Shaping a nanobody against a Lacimicrobium DP-EP family protein

The starting design is a 122-residue nanobody, modelled lying across strands and loops of a DP-EP family protein from Lacimicrobium.

Target: MTDTPQIEFKVTVDISVTPPVFTIYNQQGHIDNNPINVTENNTRIIYRLKDNNDGLKFIAPEVSDDPHGDITPSISEDGQTLTITDSDADNETICVRLVVIQANSPDTHYVSQDPQIRNRPPA

Starting nanobody: QVQLQESGGGSVQAGGSLKLSCAASGRTSSISAMGWFRQAPGQDREFVATINRAGWPSYADSVKGRFTISRDNAKNTGYLQMNSLKPEDTAVYYCAAFARVPDIGHILSAYWGQGTQVTVSS

The predicted pose of the binder on its target:
Amino acid sequence: MTDTPQIEFKVTVDISVTPPVFTIYNQQGHIDNNPINVTENNTRIIYRLKDNNDGLKFIAPEVSDDPHGDITPSISEDGQTLTITDSDADNETICVRLVVIQANSPDTHYVSQDPQIRNRPPA
Amino acid sequence: QVQLQESGGGSVQAGGSLKLSCAASGRTSSISAMGWFRQAPGQDREFVATINRAGWPSYADSVKGRFTISRDNAKNTGYLQMNSLKPEDTAVYYCAAFARVPDIGHILSAYWGQGTQVTVSS
Repeated sequence: MTDTPQIEFKVTVDISVTPPVFTIYNQQGHIDNNPINVTENNTRIIYRLKDNNDGLKFIAPEVSDDPHGDITPSISEDGQTLTITDSDADNETICVRLVVIQANSPDTHYVSQDPQIRNRPPA
Repeated sequence: QVQLQESGGGSVQAGGSLKLSCAASGRTSSISAMGWFRQAPGQDREFVATINRAGWPSYADSVKGRFTISRDNAKNTGYLQMNSLKPEDTAVYYCAAFARVPDIGHILSAYWGQGTQVTVSS
């Protein structure tokens, strides 16, 4: 895993408003809503919840425009970390939406804006 | 709207297996993910497993290695294979379908099944 390309983000989710507000922070702590550019196979994209006072947990994200099934998620035991592995760097934009729930409120499902993952083969 | 019909619940001895099914009907082309949750008496409903349209599974740690979620997109049906069952797995299991309506924005319309009882005796 340490040899695998990684891109890490922190996520806050404000469920006090409708629609909910997902904010994505890069490793420098800046808000980063740009498409994620993936150029290497098996790139790991890591989302970690922060400032989570609402008992939120990740569940399986929503994906579209991934006809070859290149995206593989893994969710940590505590539900606070979502890891997305992009197994094949093809030349398509894959739309991934983060999904969180409150563990004790099964009727409440919160879906993010599309944090696009764009696969680009090496030039 | 989406309608869900669950099947496969029942009683089994510890160490046994059950396979739950959840058949979706209605506007099934809008279903982006299916999942399973469970609720034991006096407890909150807890996440068990989810699977998206691309076959992307995720599991609660309490069931990882014992349960396998799958789906057949052509039949709009989700499955939960439950192996090595323990008395602690006794609960009502609920199927969920998360459907996106494009003009609603960031909240999916969550559709729930009626729940099916799974009872694991020692």

Numbering is sequential along each chain and follows no antibody scheme. The binder's CDR2 sets Trp56 against target Pro61, Val63, Ile71 and Pro73, while its CDR3 reaches from target Pro19 and Pro20 to His109 and Val111. All structures and effects on binding described here are computed, and none comes from a laboratory measurement. Each trial makes substitutions in the binder, starting from the baseline, the best design so far.

Binder Pro57 in CDR2 and Ala110 in CDR3 have no lasting target contact. Could p.Pro57Glu with p.Ala110Gly weaken the interaction? Yes, the prediction is weaker binding, and the baseline stays. The variant cannot be placed reliably. Both substitutions free the backbone, which may loosen the loops.

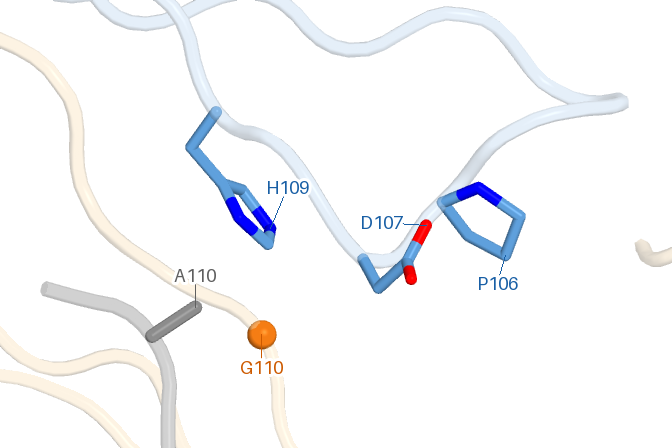
The p.Ala110Gly site near target Pro106, Asp107 and His109, with the old side chain gray, the new one orange and target residues blue. Only one of the repeated predictions is pictured each time, with dashes for its possible hydrogen bonds; the text follows the consensus of the predictions, so the two can differ.

Binder Asn52 in CDR2 hydrogen-bonds to the backbone of target Pro61, and Arg100 in CDR3 forms a salt bridge with target Glu62, close to the like-charged Arg97. Would p.Asn52Asp with p.Arg100Ile help or hurt? Hurt, by prediction, so neither is kept. No dependable pose emerges. Aspartate lacks asparagine's side-chain hydrogen-bond donor, which may matter, though the isoleucine could also be responsible.

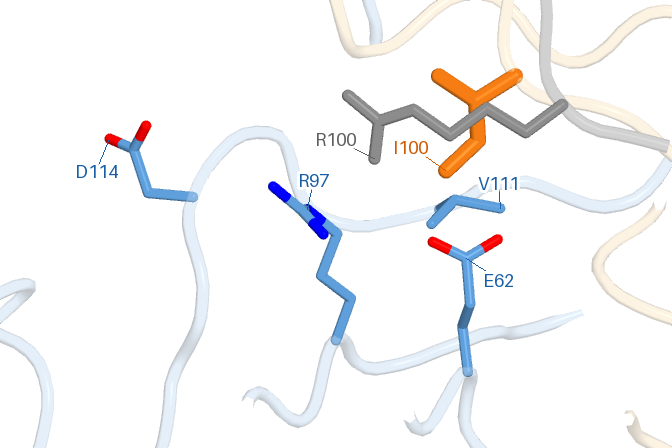
The p.Arg100Ile site with target Glu62, Arg97 and Val111.

Binder Trp56 covers the patch around target Val63, and Leu108 in CDR3 rests on target Val111. Would p.Trp56Val with p.Leu108Tyr be expected to raise or lower binding? Lower it, most likely, and the pair is dropped. The pose is uncertain. Valine may be too small to span the patch, or tyrosine too bulky for its place.

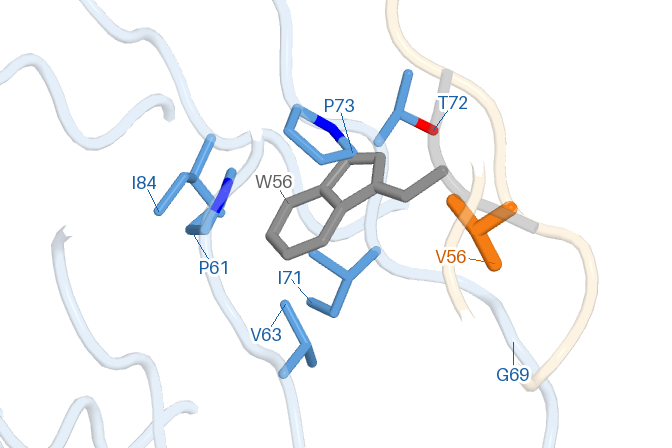
The p.Trp56Val site with target Pro61, Val63, Ile71 and Pro73.

Beside binder Asn52, with its bond to target Pro61, Ala54 grazes target Val63. Does p.Asn52Pro with p.Ala54Val give better affinity than the baseline has? No, poorer predicted affinity, and the starting design remains. There is no trustworthy placement. Proline cannot donate the hydrogen bond, and either substitution might distort CDR2.

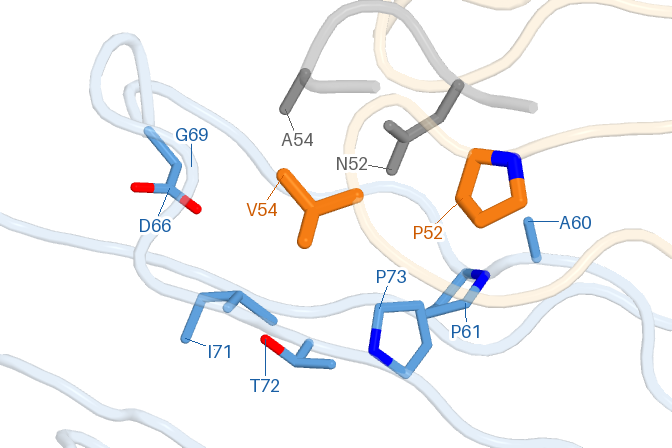
The p.Asn52Pro and p.Ala54Val sites with target Ala60, Pro61 and Ile71.

In CDR3, binder Arg100 pairs with target Glu62, and Gly105 brushes target Arg97. Could p.Arg100Pro with p.Gly105Asp give a tighter hold? Yes, a tighter hold is predicted, and this becomes the baseline. Pro100 makes no lasting contact, and Asp105 lightly touches target Pro19 and Pro20. Binder Phe47 now meets target Pro106, while binder Asp61 is no longer close to the like-charged target Glu77. A stiffer loop or less charge repulsion may outweigh the lost salt bridge.

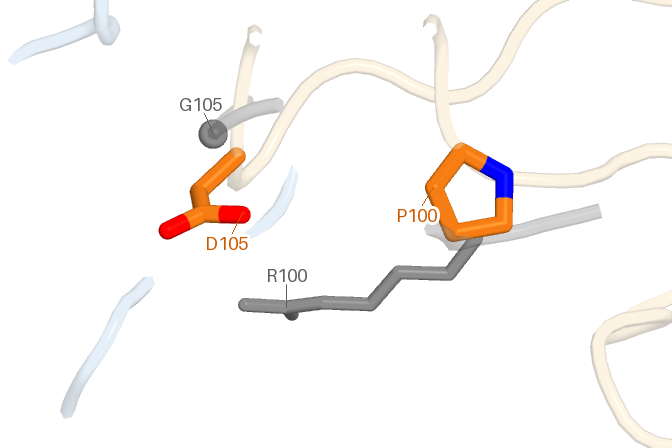
The p.Arg100Pro and p.Gly105Asp sites, with the old binder laid onto the new pose and no target residue near enough to draw.

Binder Leu108 now lies against target His109 and Val111, bonding backbone to backbone with His109, and Ser109 skims target Asp107. Could p.Leu108Ala with p.Ser109Thr weaken the interaction? Unlikely; the model has it strengthening, and both carry forward. Ala108 keeps the backbone bond without the side-chain packing, and Thr109 grazes target Asp107 and Thr108. Binder Ala110 settles against target Asp107, while binder Ser32 loses its hydrogen bond to target Glu62. Threonine's preference for an extended backbone may suit this strand pairing.

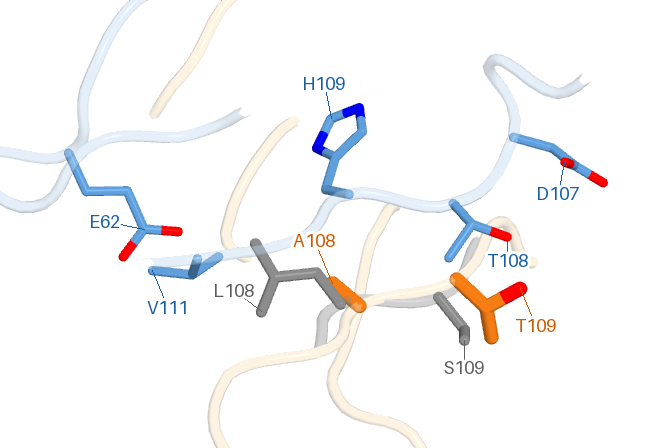
The p.Leu108Ala and p.Ser109Thr sites with target Asp107, Thr108, His109 and Val111.

Binder Pro100 stays clear of the target, whereas His106 in CDR3 nestles among target Pro19, Pro20, Val111 and Gln113 and hydrogen-bonds to the backbone of Val111 and Ser112. Would p.Pro100Arg with p.His106Glu help or hurt? Hurt, and badly, in the prediction; the baseline stands. With no reliable pose, contacts cannot show whether one substitution or the combination is responsible.

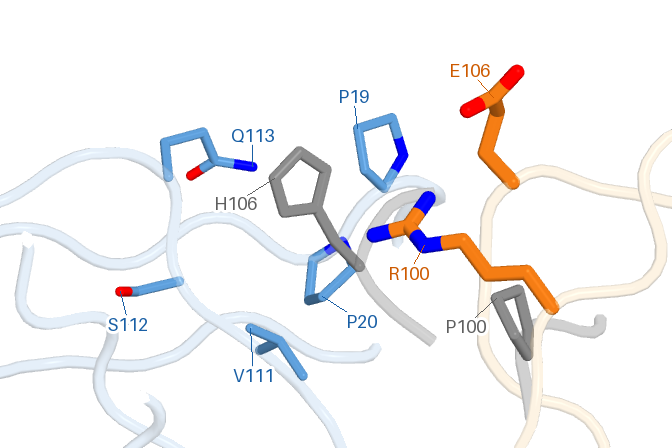
The p.His106Glu and p.Pro100Arg variant laid onto the baseline's pose, with target Pro19, Pro20, Val111 and Gln113.

Neither binder Ala54 nor Pro100 holds a steady contact. Would p.Ala54Gly with p.Pro100Arg be expected to raise or lower binding? Neither; binding likely stays about the same, and the baseline is retained. Gly54 remains out of contact. Arg100 regains target Glu62 and leans on Val111, but again sits near Arg97, which now pairs with binder Asp105. Binder Trp56 trades target Ala60, Pro61 and Val63 for Thr72. Gains and losses may cancel, and arginine at 100 seems tolerable here.

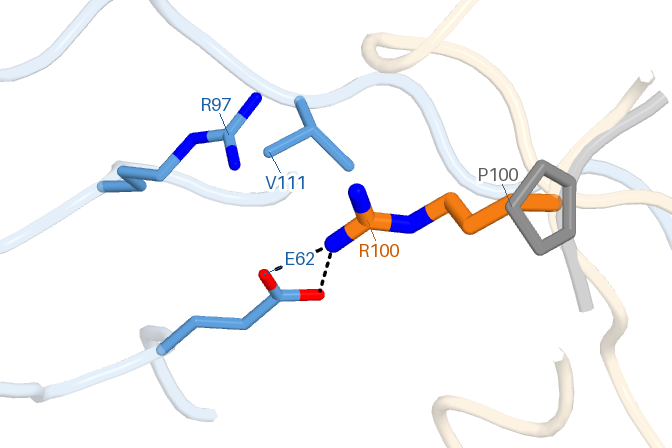
The p.Pro100Arg site with target Glu62, Arg97 and Val111.

Binder Ser32 in CDR1 just reaches target Glu62, and Phe98 in CDR3 presses against target Asp107 and His109. Does p.Ser32His with p.Phe98Arg give better affinity? No, far poorer predicted affinity, so both are discarded. The model finds no convincing arrangement. A flexible, charged arginine may replace the flat ring badly, or histidine may crowd position 32.

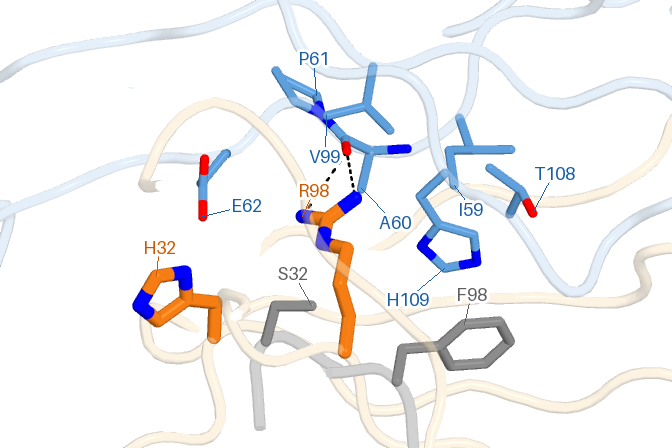
The p.Phe98Arg and p.Ser32His sites with target Glu62, Thr108 and His109.

Binder Asp103 in CDR3 has no stable contact, while His106 sits between target Pro19, Pro20, Val111 and Gln113. Could p.Asp103Gly with p.His106Glu give a tighter hold? Yes, the computed hold is tighter, making this the baseline. Gly103 stays off the target. Glu106 preserves the packing and the backbone pairing with target Val111, though not histidine's other hydrogen bonds. Binder Ile104 gains target Pro19, and binder Ala110 loses its packing against target Asp107. Glycine may let the loop bend closer. Since glutamate fared badly alongside p.Pro100Arg, its effect appears to depend on the surrounding loop.

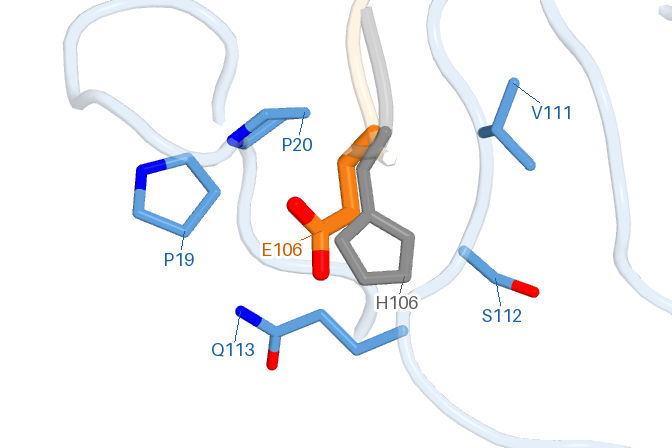
The p.His106Glu site with target Pro19, Pro20, Val111, Ser112 and Gln113.

Binder Ala33 in CDR1 brushes target His109, which Phe98 contacts along with target Asp107. Could p.Ala33Thr with p.Phe98His weaken the interaction? Yes, it is predicted to weaken it greatly, and the baseline is unchanged. No pose is credible. Histidine offers a ring, but a smaller and more polar one, and threonine may crowd the same spot.

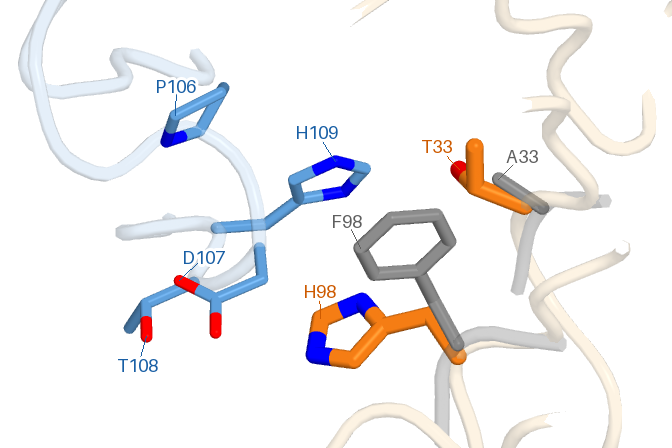
The p.Phe98His and p.Ala33Thr variant laid onto the baseline's pose, with target Pro106, Asp107, Thr108 and His109.

Binder Ser58 in CDR2 skims target Ile59 and Ala60, and Glu106 lies against target Pro19, Pro20, Val111 and Gln113. Would p.Ser58Asn with p.Glu106Lys help or hurt? Hurt, by a large predicted margin, so the pair is dropped. Asn58 grazes only Ile59. Lys106 keeps the prolines and the backbone bond but loses packing with Val111 and Gln113, and it brings positive charge near target Arg97. That repulsion is a plausible cause.

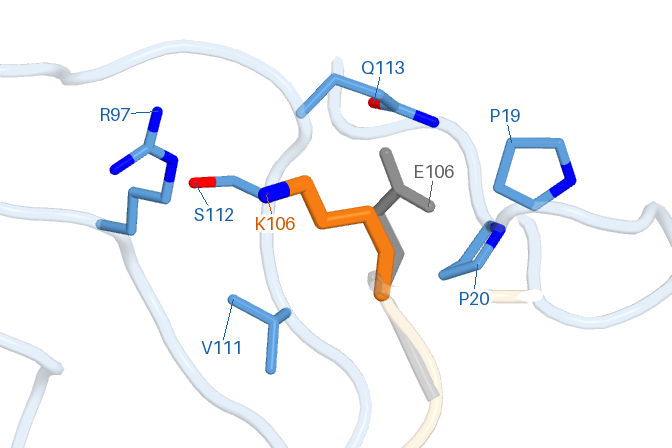
The p.Glu106Lys site with target Pro19, Pro20, Arg97, Val111 and Gln113.

Binder Trp56 spans target Ala60, Pro61, Val63, Ile71 and Pro73, and Ala110 bonds backbone to backbone with target Asp107. Would p.Trp56Tyr with p.Ala110His be expected to raise or lower binding? Lower it sharply, most likely, and neither is kept. The placement is unreliable. Tyrosine's hydroxyl may suit the nonpolar patch poorly, or histidine may obstruct the backbone pairing.

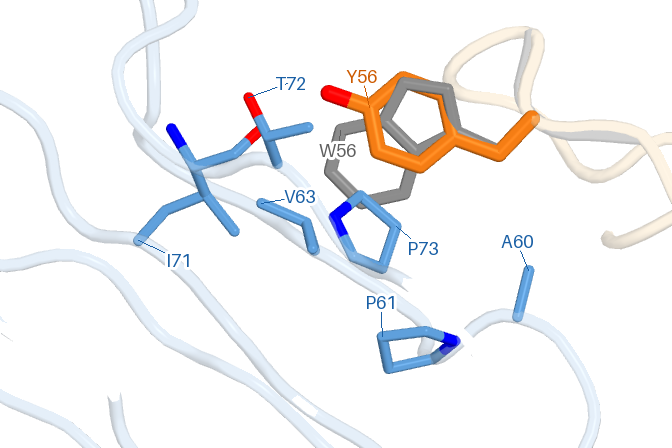
The p.Trp56Tyr variant laid onto the baseline's pose, with target Pro61, Val63, Ile71 and Pro73.

Binder Trp56 occupies that same patch, and Ala108 pairs with the backbone of target His109. Does p.Trp56Phe with p.Ala108Leu give better affinity? No, about equal predicted affinity, so the baseline stays. Phe56 reaches only target Val63 and Pro73. Leu108 keeps the backbone bond and adds packing with target His109 and Val111, and binder Ser32 regains its bond to target Glu62. These gains may offset the smaller ring.

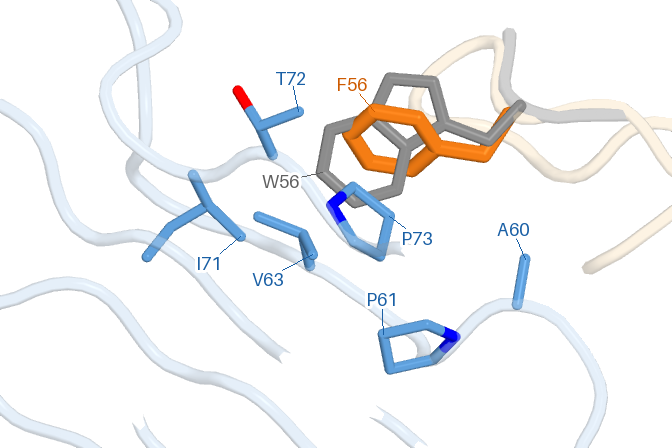
The p.Trp56Phe site with target Pro61, Val63, Ile71 and Pro73.

Binder Phe98 rests on target Asp107 and His109, and Glu106 fits between the target's Pro19 loop and Val111. Could p.Phe98Leu with p.Glu106Met give a tighter hold? No, a much looser hold is predicted, and both are discarded. The model cannot settle on a pose. Leucine lacks the aromatic face and methionine the negative charge, and either could matter.

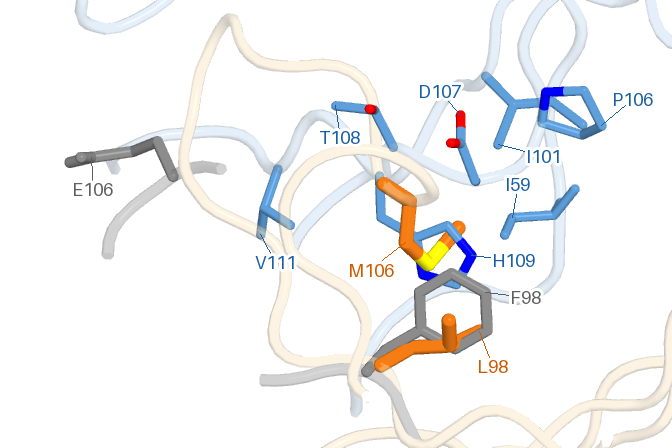
The p.Glu106Met and p.Phe98Leu variant laid onto the baseline's pose, with target Asp107, His109 and Val111.

The best design overall carries p.Arg100Pro, p.Asp103Gly, p.Gly105Asp, p.His106Glu, p.Leu108Ala and p.Ser109Thr, all in CDR3. It is predicted to bind far better than the starting design, with moderate confidence in its interface.

Final nanobody: QVQLQESGGGSVQAGGSLKLSCAASGRTSSISAMGWFRQAPGQDREFVATINRAGWPSYADSVKGRFTISRDNAKNTGYLQMNSLKPEDTAVYYCAAFAPVPGIDEIATAYWGQGTQVTVSS

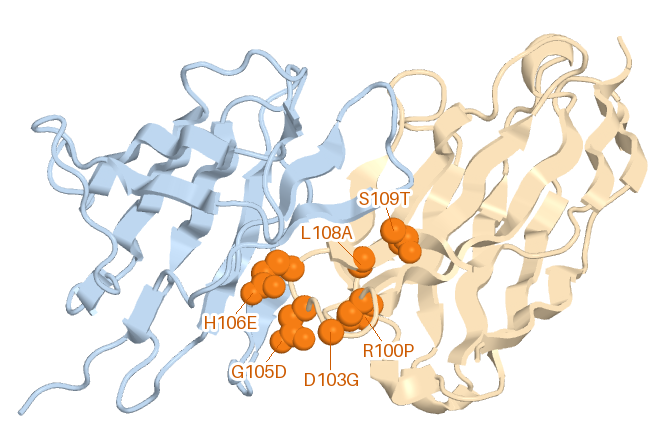
The whole final complex, with the target pale blue, the binder pale orange and side chains that differ from the start as orange spheres.

What does this target want from a binder? The predictions favor a CDR3 that runs along the target's backbone, with binder Glu106, Ala108 and Ala110 bonding to target Val111, His109 and Asp107. Nonpolar binder residues flank it: Ile104 and Ile107 at the target's Pro19 and Pro20 loop, and framework Phe37, Phe47 and Trp112 around target Pro106 and Asp107.

They also favor phenylalanine at binder position 98, a hydrogen-bond donor such as asparagine at 52, and a large, mostly nonpolar ring at 56, where tryptophan covers more than phenylalanine. Position 106 accepts histidine or, in a suitable loop, glutamate. Position 108 takes alanine or leucine, and the salt bridge from 100 appears dispensable. The predictions argue against lysine at 106 near target Arg97 and against replacing Phe98, Asn52 or Ala110. Because every trial paired its substitutions, each of these single-position lessons remains an inference.